Our target was a methylamine utilization protein from Gammaproteobacteria. The site lay across several strands and their neighboring loops, with a helical stretch alongside, and it mixed aromatic and aliphatic side chains with polar and charged ones.

Here is the target sequence, which may be one domain of the protein: MTSLFSAPHSIRLRATLALLLFTGASGVTQAITLTVTDAATGEPLANAVVAVAGETLQPPLTEPVAVAQENRQFVPHLVTIPKGTSVDFPNHDNTQHHVYSFSPAKPFNLELFADRPEAPVLFDKTGVVELGCNIHDQMRAFIVVTDAAQTAVTGDDGQAEVSLSDSGTIQVWHETMTDNRTMKTISIEPADQTAATIALDVTAPAASKNPFSDLQKRFNAQ

We began with this three-helix minibinder of 65 residues: VRRMLRLMERYIADQGDPEGSAEFERLAAEFAARGLDLDDPEDAQEVFEALNRLWKKVLEREARQ

Backbone model:
């Protein structure tokens, strides 16, 4: 199932009479199914973000996207937005919350009161934004801000379908990546392919070192 | 609170904020001298409130630049 971009009449003439059946069509993009996997195990990765480069970028969403706090969790856990989109942080819990980010794309501190709506937060810089909350250290969410022609999120089978541009440049991200602060850039050559696999270096969510013990050593040295 | 400590220190260092770095180090020295335990809810709350005040100052300085 291969489409040829730009089949000029001269190519058909050089390839003899067999090419006389082609017209000089051009501008056809290639649809491709991407499978995102754990490089070590080969297992598919659900909820991987795929951003496809291109000339015509996705516009900012006109309505704010909601990332709510309820039952001491962020809902949803992951959202992908075009650069210039605003996000609301509704507080559906009966307590005051702090939502904070130390991500360079959007550093902020937001105090959320149960009886007071807050203004949306503008995300006008691309990047991965990790959210935290003061209630629980395990409360996390991710806002992936993209400057892309197309974005997709992989399903349970680790798959997403996208249309590649001539460059074949994509960015891929997953929460479990060894370095999950940035997206990984990959070039896929646009050769008559309908499928490709992208393997990511991910870490097991094993018991990580207690970061306060490192700070405690520094404190004790003073 | 533990994530907040690690991520805030990294951000301040990466942005080259010498006032933020000095204030973070002063808070770190104070907490170390007092032996605060982040598994104790009262200690964790005190550390959070101090870090939150510092974070607000960092954001205010960046907004003025």
């Amino acid at each position: 199932m291969t489409s040829l971009f730009s089949a000029p009449h001269s190519i058909r003439l050089r390839a003899t009479l067999a090419l006389l059946l082609f017209t000089g069509a051009s501008g056809v993009t290639q649809a491709i199914t991407l499978t995102v996997t754990d490089a070590a195990t080969g297992e598919p990765l659900a909820n991987a973000v795929v951003a496809v480069a291109g000339e015509t970028l996705q516009p900012p969403l006109t309505e704010p996207v909601a990332v709510a706090q309820e039952n001491r969790q962020f809902v949803p856990h992951l959202v992908t937005i075009p650069k210039g989109t605003s996000v609301d942080f509704p507080n559906h819990d009966n307590t005051q919350h702090h939502v904070y980010s130390f991500s360079p794309a959007k550093p902020f501190n937001l105090e959320l009161f149960a009886d007071r709506p807050e203004a949306p937060v503008l995300f006008d810089k691309t990047g991965v934004v990790e959210l935290g909350c003061n209630i629980h250290d395990q409360m996390r969410a991710f806002i992936v801000v993209t400057d892309a022609a197309q974005t997709a999120v992989t399903g349970d089978d680790g798959q997403a379908e996208v249309s590649l541009s001539d460059s074949g440049t994509i960015q891929v991200w997953h929460e479990t990546m060894t370095d999950n602060r940035t997206m990984k850039t990959i070039s896929i050559e646009p050769a008559d392919q309908t499928a490709a696999t992208i393997a990511l270096d991910v870490t097991a969510p094993a018991a990580s070192k207690n970061p306060f013990s490192d700070l405690q050593k520094r404190f004790n040295a003073q | 609170v533990r994530r907040m400590l690690r991520l805030m220190e990294r951000y301040i260092a990466d942005q080259g904020d010498p006032e933020g770095s000095a204030e973070f180090e002063r808070l770190a020295a104070e907490f170390a001298a007092r032996g605060l335990d982040l598994d104790d809810p009262e200690d964790a709350q005190e550390v959070f409130e101090a870090l939150n005040r510092l974070w607000k100052k960092v954001l205010e300085r960046e907004a003025r630049q």

All structures and effects on binding were computed with a model, and none was measured. Each variant was made from the running best and compared with it, and every substitution was in the binder.

The first variant combined L36Q and L59Y, and it was predicted to bind worse. In the binder, loop residue Leu36 had only grazed the target, while Leu59 on helix 3 had rested against the target's Pro107, Phe108 and Asn109. Tyrosine may have been too bulky there, but the variant could not be placed reliably, and neither substitution was tested alone.

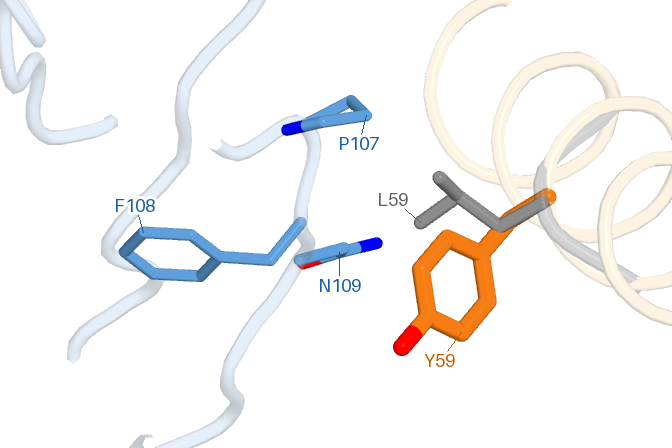
L59Y is laid onto the earlier design's pose near target Pro107, Phe108 and Asn109, with the old side chain gray, the new one orange and target residues blue. Here and below, any dashes link polar atoms that lie close in one sampled model; the text counts only contacts that most of the models share.

N52S, on helix 3, was disfavored by the calculation. The binder's Asn52 had hydrogen-bonded to the target's Asn109. Serine is shorter and perhaps reached that partner less easily in this background, although there was no dependable structure to check.

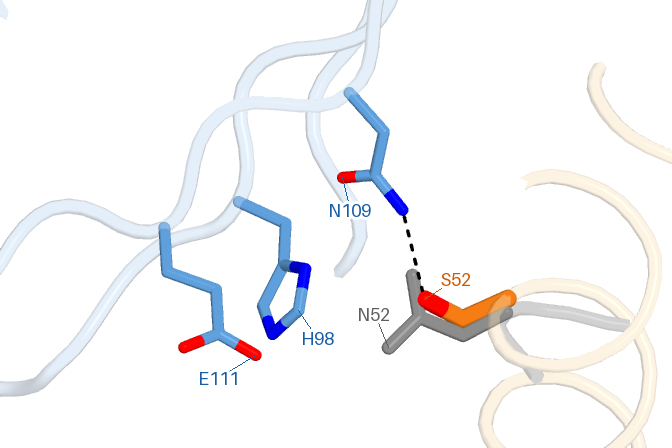
N52S is shown with target His98, Asn109 and Glu111.

On helix 1, M4F was predicted to destabilize the complex. Binder Met4 had lain against the rings of target Tyr100 and Phe102. A flexible methionine can adapt to such a surface, whereas a rigid ring may need its surroundings to adjust. The variant's position was uncertain, and the starting design remained the running best.

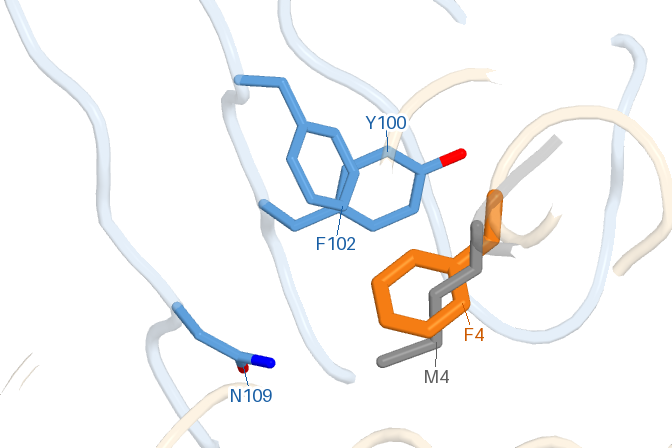
M4F is shown with target Tyr100, Phe102 and Asn109.

Next came M8L with K56N, a pair predicted to bind better. On binder helix 1, Leu8 kept methionine's contact with target Phe102. On helix 3, position 56 traded a salt bridge to target Glu111 for a hydrogen bond to Asn109. Amides pair well because each can donate and accept, but either substitution could have supplied the gain. Both were carried forward.

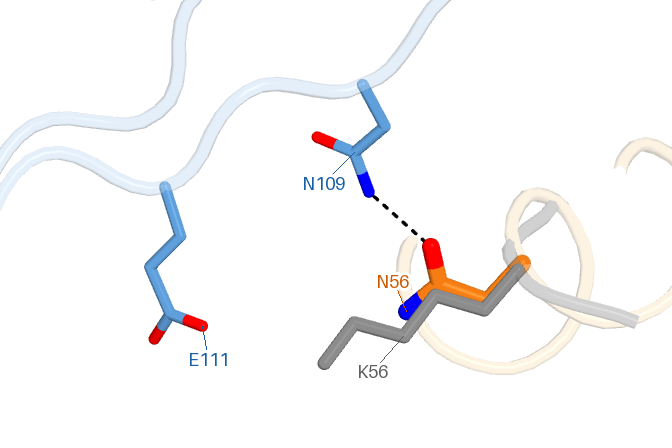
K56N is shown with target Asn109 and Glu111.

F24Q together with L59M was strongly disfavored by the calculation. Phe24, on binder helix 2, had packed against target Leu215, a greasy partner poorly suited to glutamine. The variant also replaced the branched leucine beside target Pro107 and Phe108. Either loss might have mattered, and no reliable pose emerged.

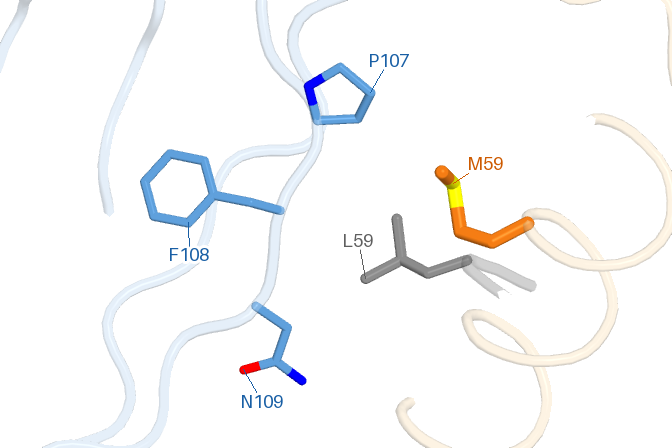
L59M is shown with target Pro107, Phe108 and Asn109.

The single substitution L7G was predicted to stabilize the complex, and it joined the running best. Leu7, on binder helix 1, had leaned on target Phe102, which glycine hardly reached. Less packing does not explain a gain, especially as glycine usually weakens a helix. Possibly the leucine had crowded its neighbors around that ring.

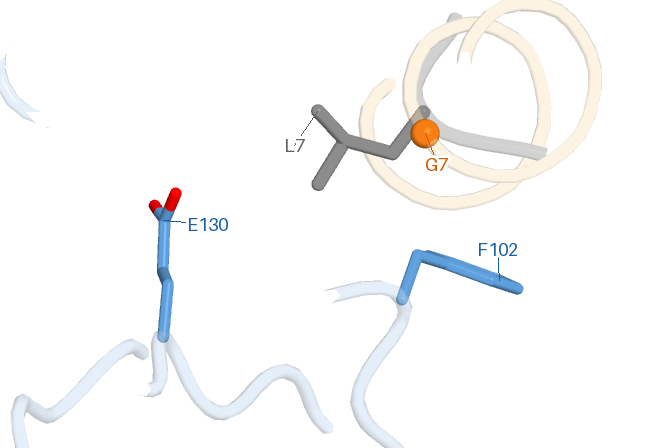
L7G is shown with target Phe102 and Glu130.

Farther along helix 1, the variant with R10E and Y11F was predicted to bind worse. Binder Arg10 had lain against target Arg181 despite their like charges, and Glu10 formed no lasting contact in its place. Phe11 retained tyrosine's packing on target Phe102 and Pro107, and binder Leu38 picked up target Phe219. The cost may have come from losing arginine's packing or tyrosine's hydroxyl, and neither substitution was kept.

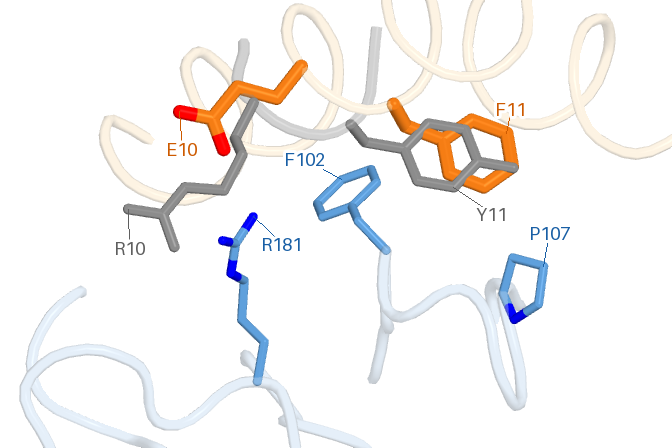
Y11F and R10E are shown with target Phe102, Pro107 and Arg181.

Then D14E was paired with N52S, and the calculation favored the result. Glu14, on binder helix 1, preserved aspartate's salt bridge to target Arg181. Ser52 hydrogen-bonded to target Asn109 through its backbone as well as its side chain, and binder Phe48 gained contact with target Tyr100. Both substitutions were kept. Remember that N52S alone had been disfavored in the starting design. Either the intervening changes made serine a better fit, or the longer glutamate outweighed its cost.

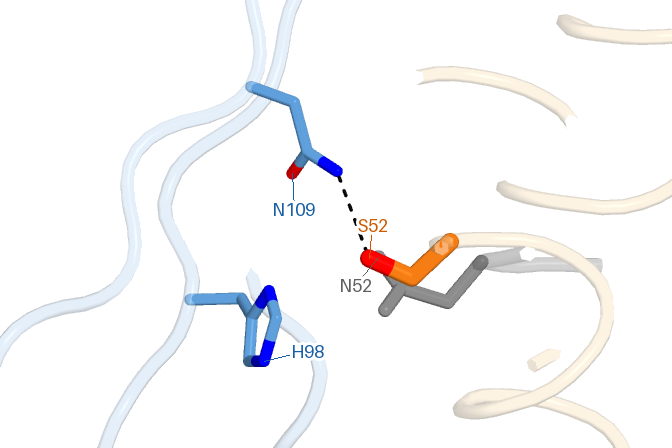
N52S is shown with target His98 and Asn109.

P41E, early in helix 3, was predicted to bind better. Binder Pro41 had made no persistent contact, and Glu41 only brushed target Ile135. Elsewhere, though, binder Val1 and Ala44 settled against Ile135, and Val1 formed a backbone-to-backbone hydrogen bond with it, while binder Glu9 lost its salt bridge to target Arg218. The benefit was plausibly indirect, through closer seating on the Ile135 loop. This became the running best.

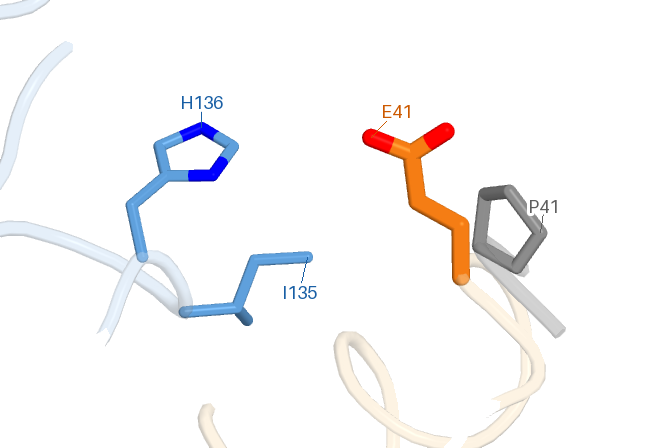
P41E is shown with target Ile135 and His136.

R6N with Y11D was predicted to destabilize the complex severely. On binder helix 1, Arg6 had lacked a regular partner, but Tyr11 had covered target Phe102 and Pro107. A short, charged aspartate is a poor match for that nonpolar patch, making Y11D the likelier cause, though it was not isolated and the variant had no trustworthy pose.

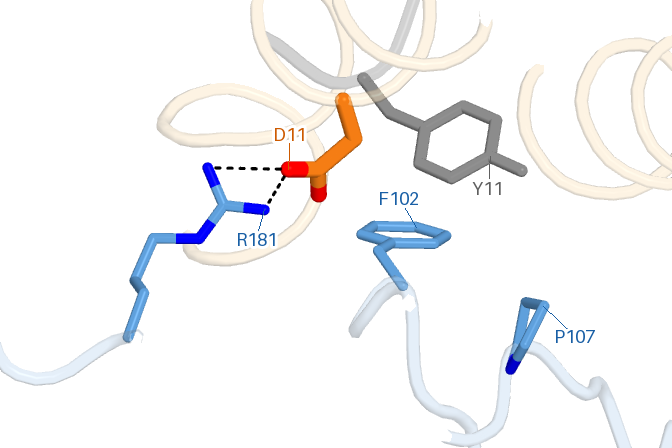
Y11D is shown with target Phe102, Pro107 and Arg181.

With Q45M, on helix 3, predicted binding stayed about the same. Methionine packed against target Ile135, which glutamine had only skimmed. The chemistry looked suitable, yet the added contact brought no clear benefit, and Gln45 stayed in the binder.

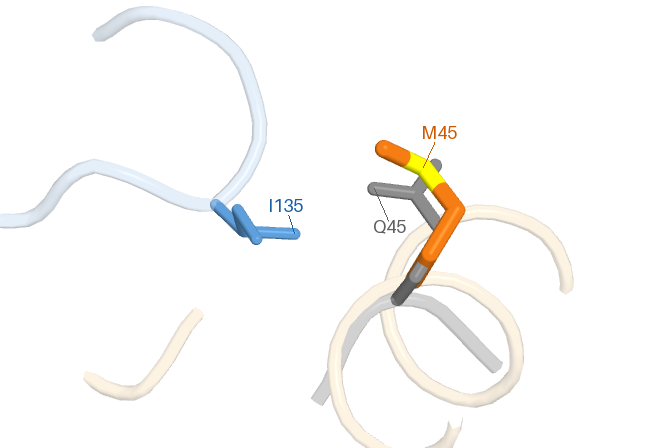
Q45M is shown with target Ile135.

E42A was neither favored nor disfavored by the calculation. Neither side chain at this helix 3 position engaged the target consistently, so the charge presumably mattered little. Binder Ala28 gained contact with target Phe219, but the running best was unchanged.

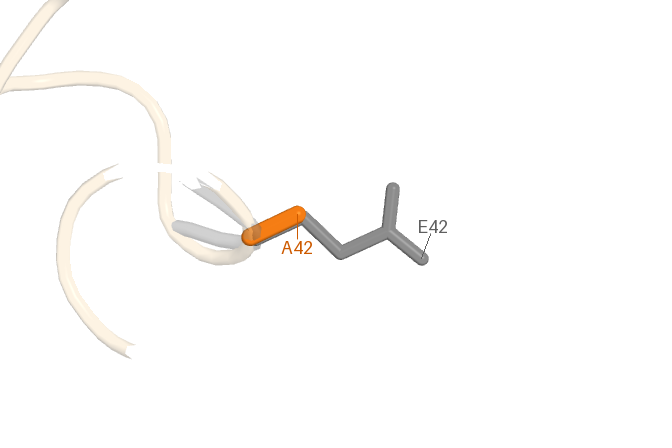
E42A is shown with no target residue close enough to be drawn.

The variant carrying M4F and I12L was predicted to bind about as well as the running best. Binder Phe4 kept the packing on target Tyr100 and Phe102 and added a hydrogen bond from its backbone to Tyr100, while position 12 stayed out of steady contact. The binder shifted, bringing its Arg2 onto target Phe212 and restoring its Glu9 bridge to Arg218, but its Val1 and Ala44 lost hold of target Ile135. These changes may have cancelled. Phenylalanine, disfavored earlier, was thus tolerated in this setting, though the pair was not kept.

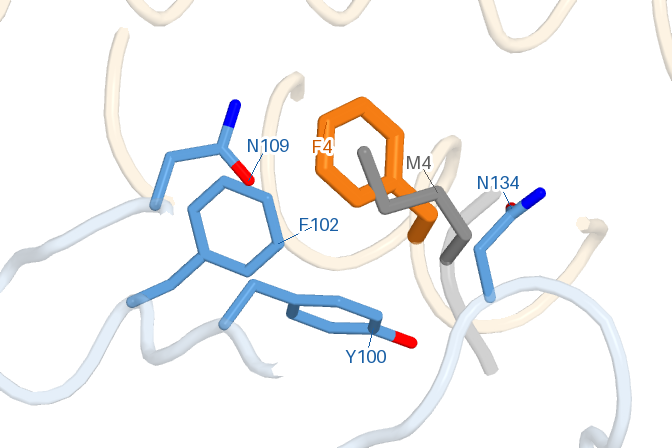
M4F is shown with target Tyr100, Phe102, Asn109 and Asn134.

L38V plus L59M was predicted to bind much worse. In a binder loop, Leu38 had lightly touched target Gln216, whereas Val38 packed against Phe212. Met59 held on to target Phe108 but lost Pro107. Nearby, binder Trp55 also lost Pro107, along with its hydrogen bond to the Phe108 backbone, and met target Tyr100 and Ser101 instead. This suggested that Leu59 helped position the tryptophan, although L38V could have contributed too.

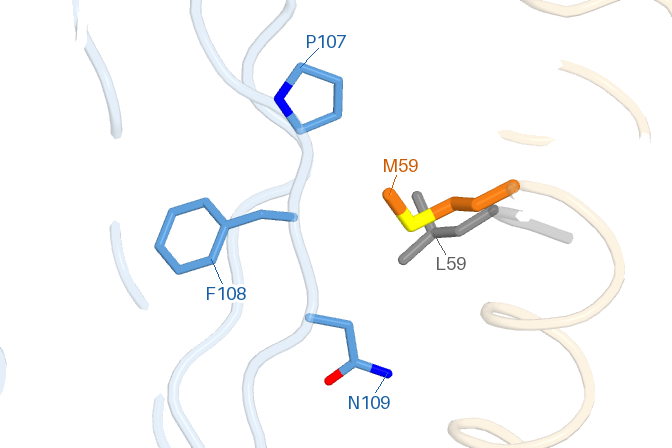
L59M is shown with target Pro107, Phe108 and Asn109.

On helix 2, E25A left the predicted stability of the complex essentially unchanged. Binder Glu25 had made only glancing contact with target Arg218. Alanine gave that up, and binder Glu9 regained its bridge to the same arginine, perhaps compensating. The substitution was not carried forward.

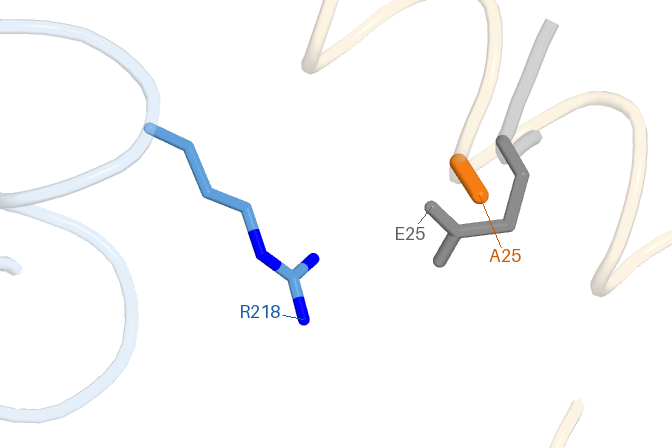
E25A is shown with target Arg218.

V1I combined with A44L was heavily disfavored by the calculation. At the binder's N terminus, Ile1 kept the backbone hydrogen bond to target Asp137 and met Phe212, but lost valine's packing and backbone bond with Ile135. On binder helix 3, Leu44 lost alanine's contact with Ile135, and Phe48 came off it as well. The shifted pose brought binder Glu9 to target Arg218 and binder Ala32 to target Phe219, without making up the difference. One or both larger side chains probably prevented a close fit around Ile135.

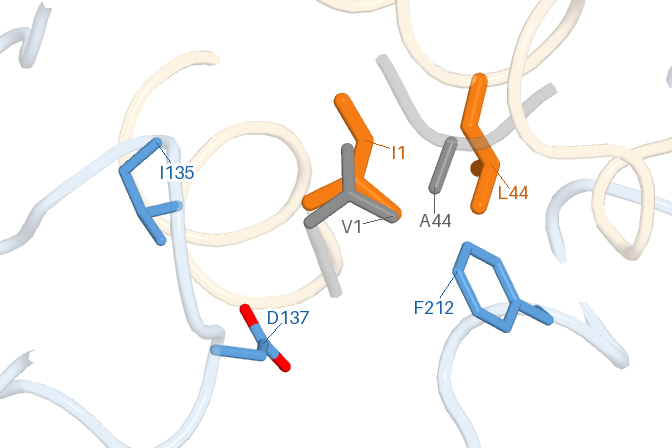
V1I and A44L are shown with target Ile135, Asp137 and Phe212.

The best design overall was therefore the one reached with P41E, carrying L7G, M8L, D14E, P41E, N52S and K56N. It was predicted to bind far better than the start, with a confidently modelled interface.

Its sequence was: VRRMLRGLERYIAEQGDPEGSAEFERLAAEFAARGLDLDDEEDAQEVFEALSRLWNKVLEREARQ

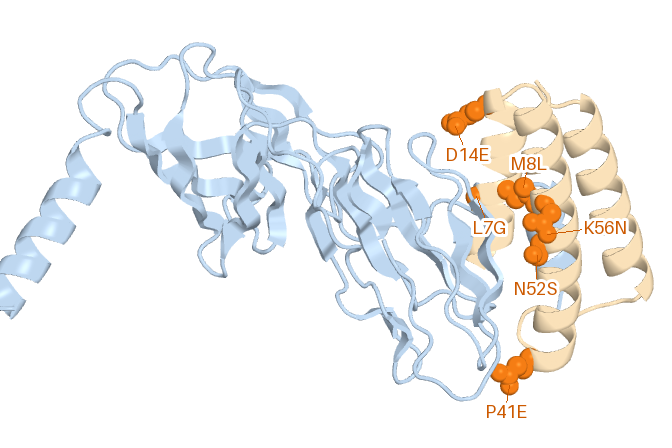
The whole final complex is shown with the target pale blue, the binder pale orange and the side chains that differ from the start as orange spheres.

So what did this target want from a binder? The predictions favored nonpolar cover for its Tyr100, Phe102, Pro107 and Phe108. Binder helix 1 supplied that through Met4, Leu8 and an aromatic Tyr11, with glycine preferred to leucine at position 7, and helix 3 supplied Phe48, Trp55 and Leu59. Around target Ile135, the favored design had compact side chains, Val1 and Ala44, with its N-terminal backbone bonded to the loop.

Its polar contacts came from small, neutral Ser52 and Asn56 facing target Asn109, an acidic Glu14 facing target Arg181, and a basic Arg3 facing target Glu130. Binder Arg3, Phe48 and Trp55 were never varied, so their importance rested on modelled contacts alone.

The predictions argued against variants that put a charge at binder position 11, replaced Leu59, or enlarged positions 1 and 44, though each warning came from paired substitutions. Added contacts with target Phe212, Arg218 or Phe219 never accompanied a clear gain. Above all, the predictions favored a binder that covered the target's Phe102 and Pro107, hydrogen-bonded to its Asn109 and sat close against its Ile135.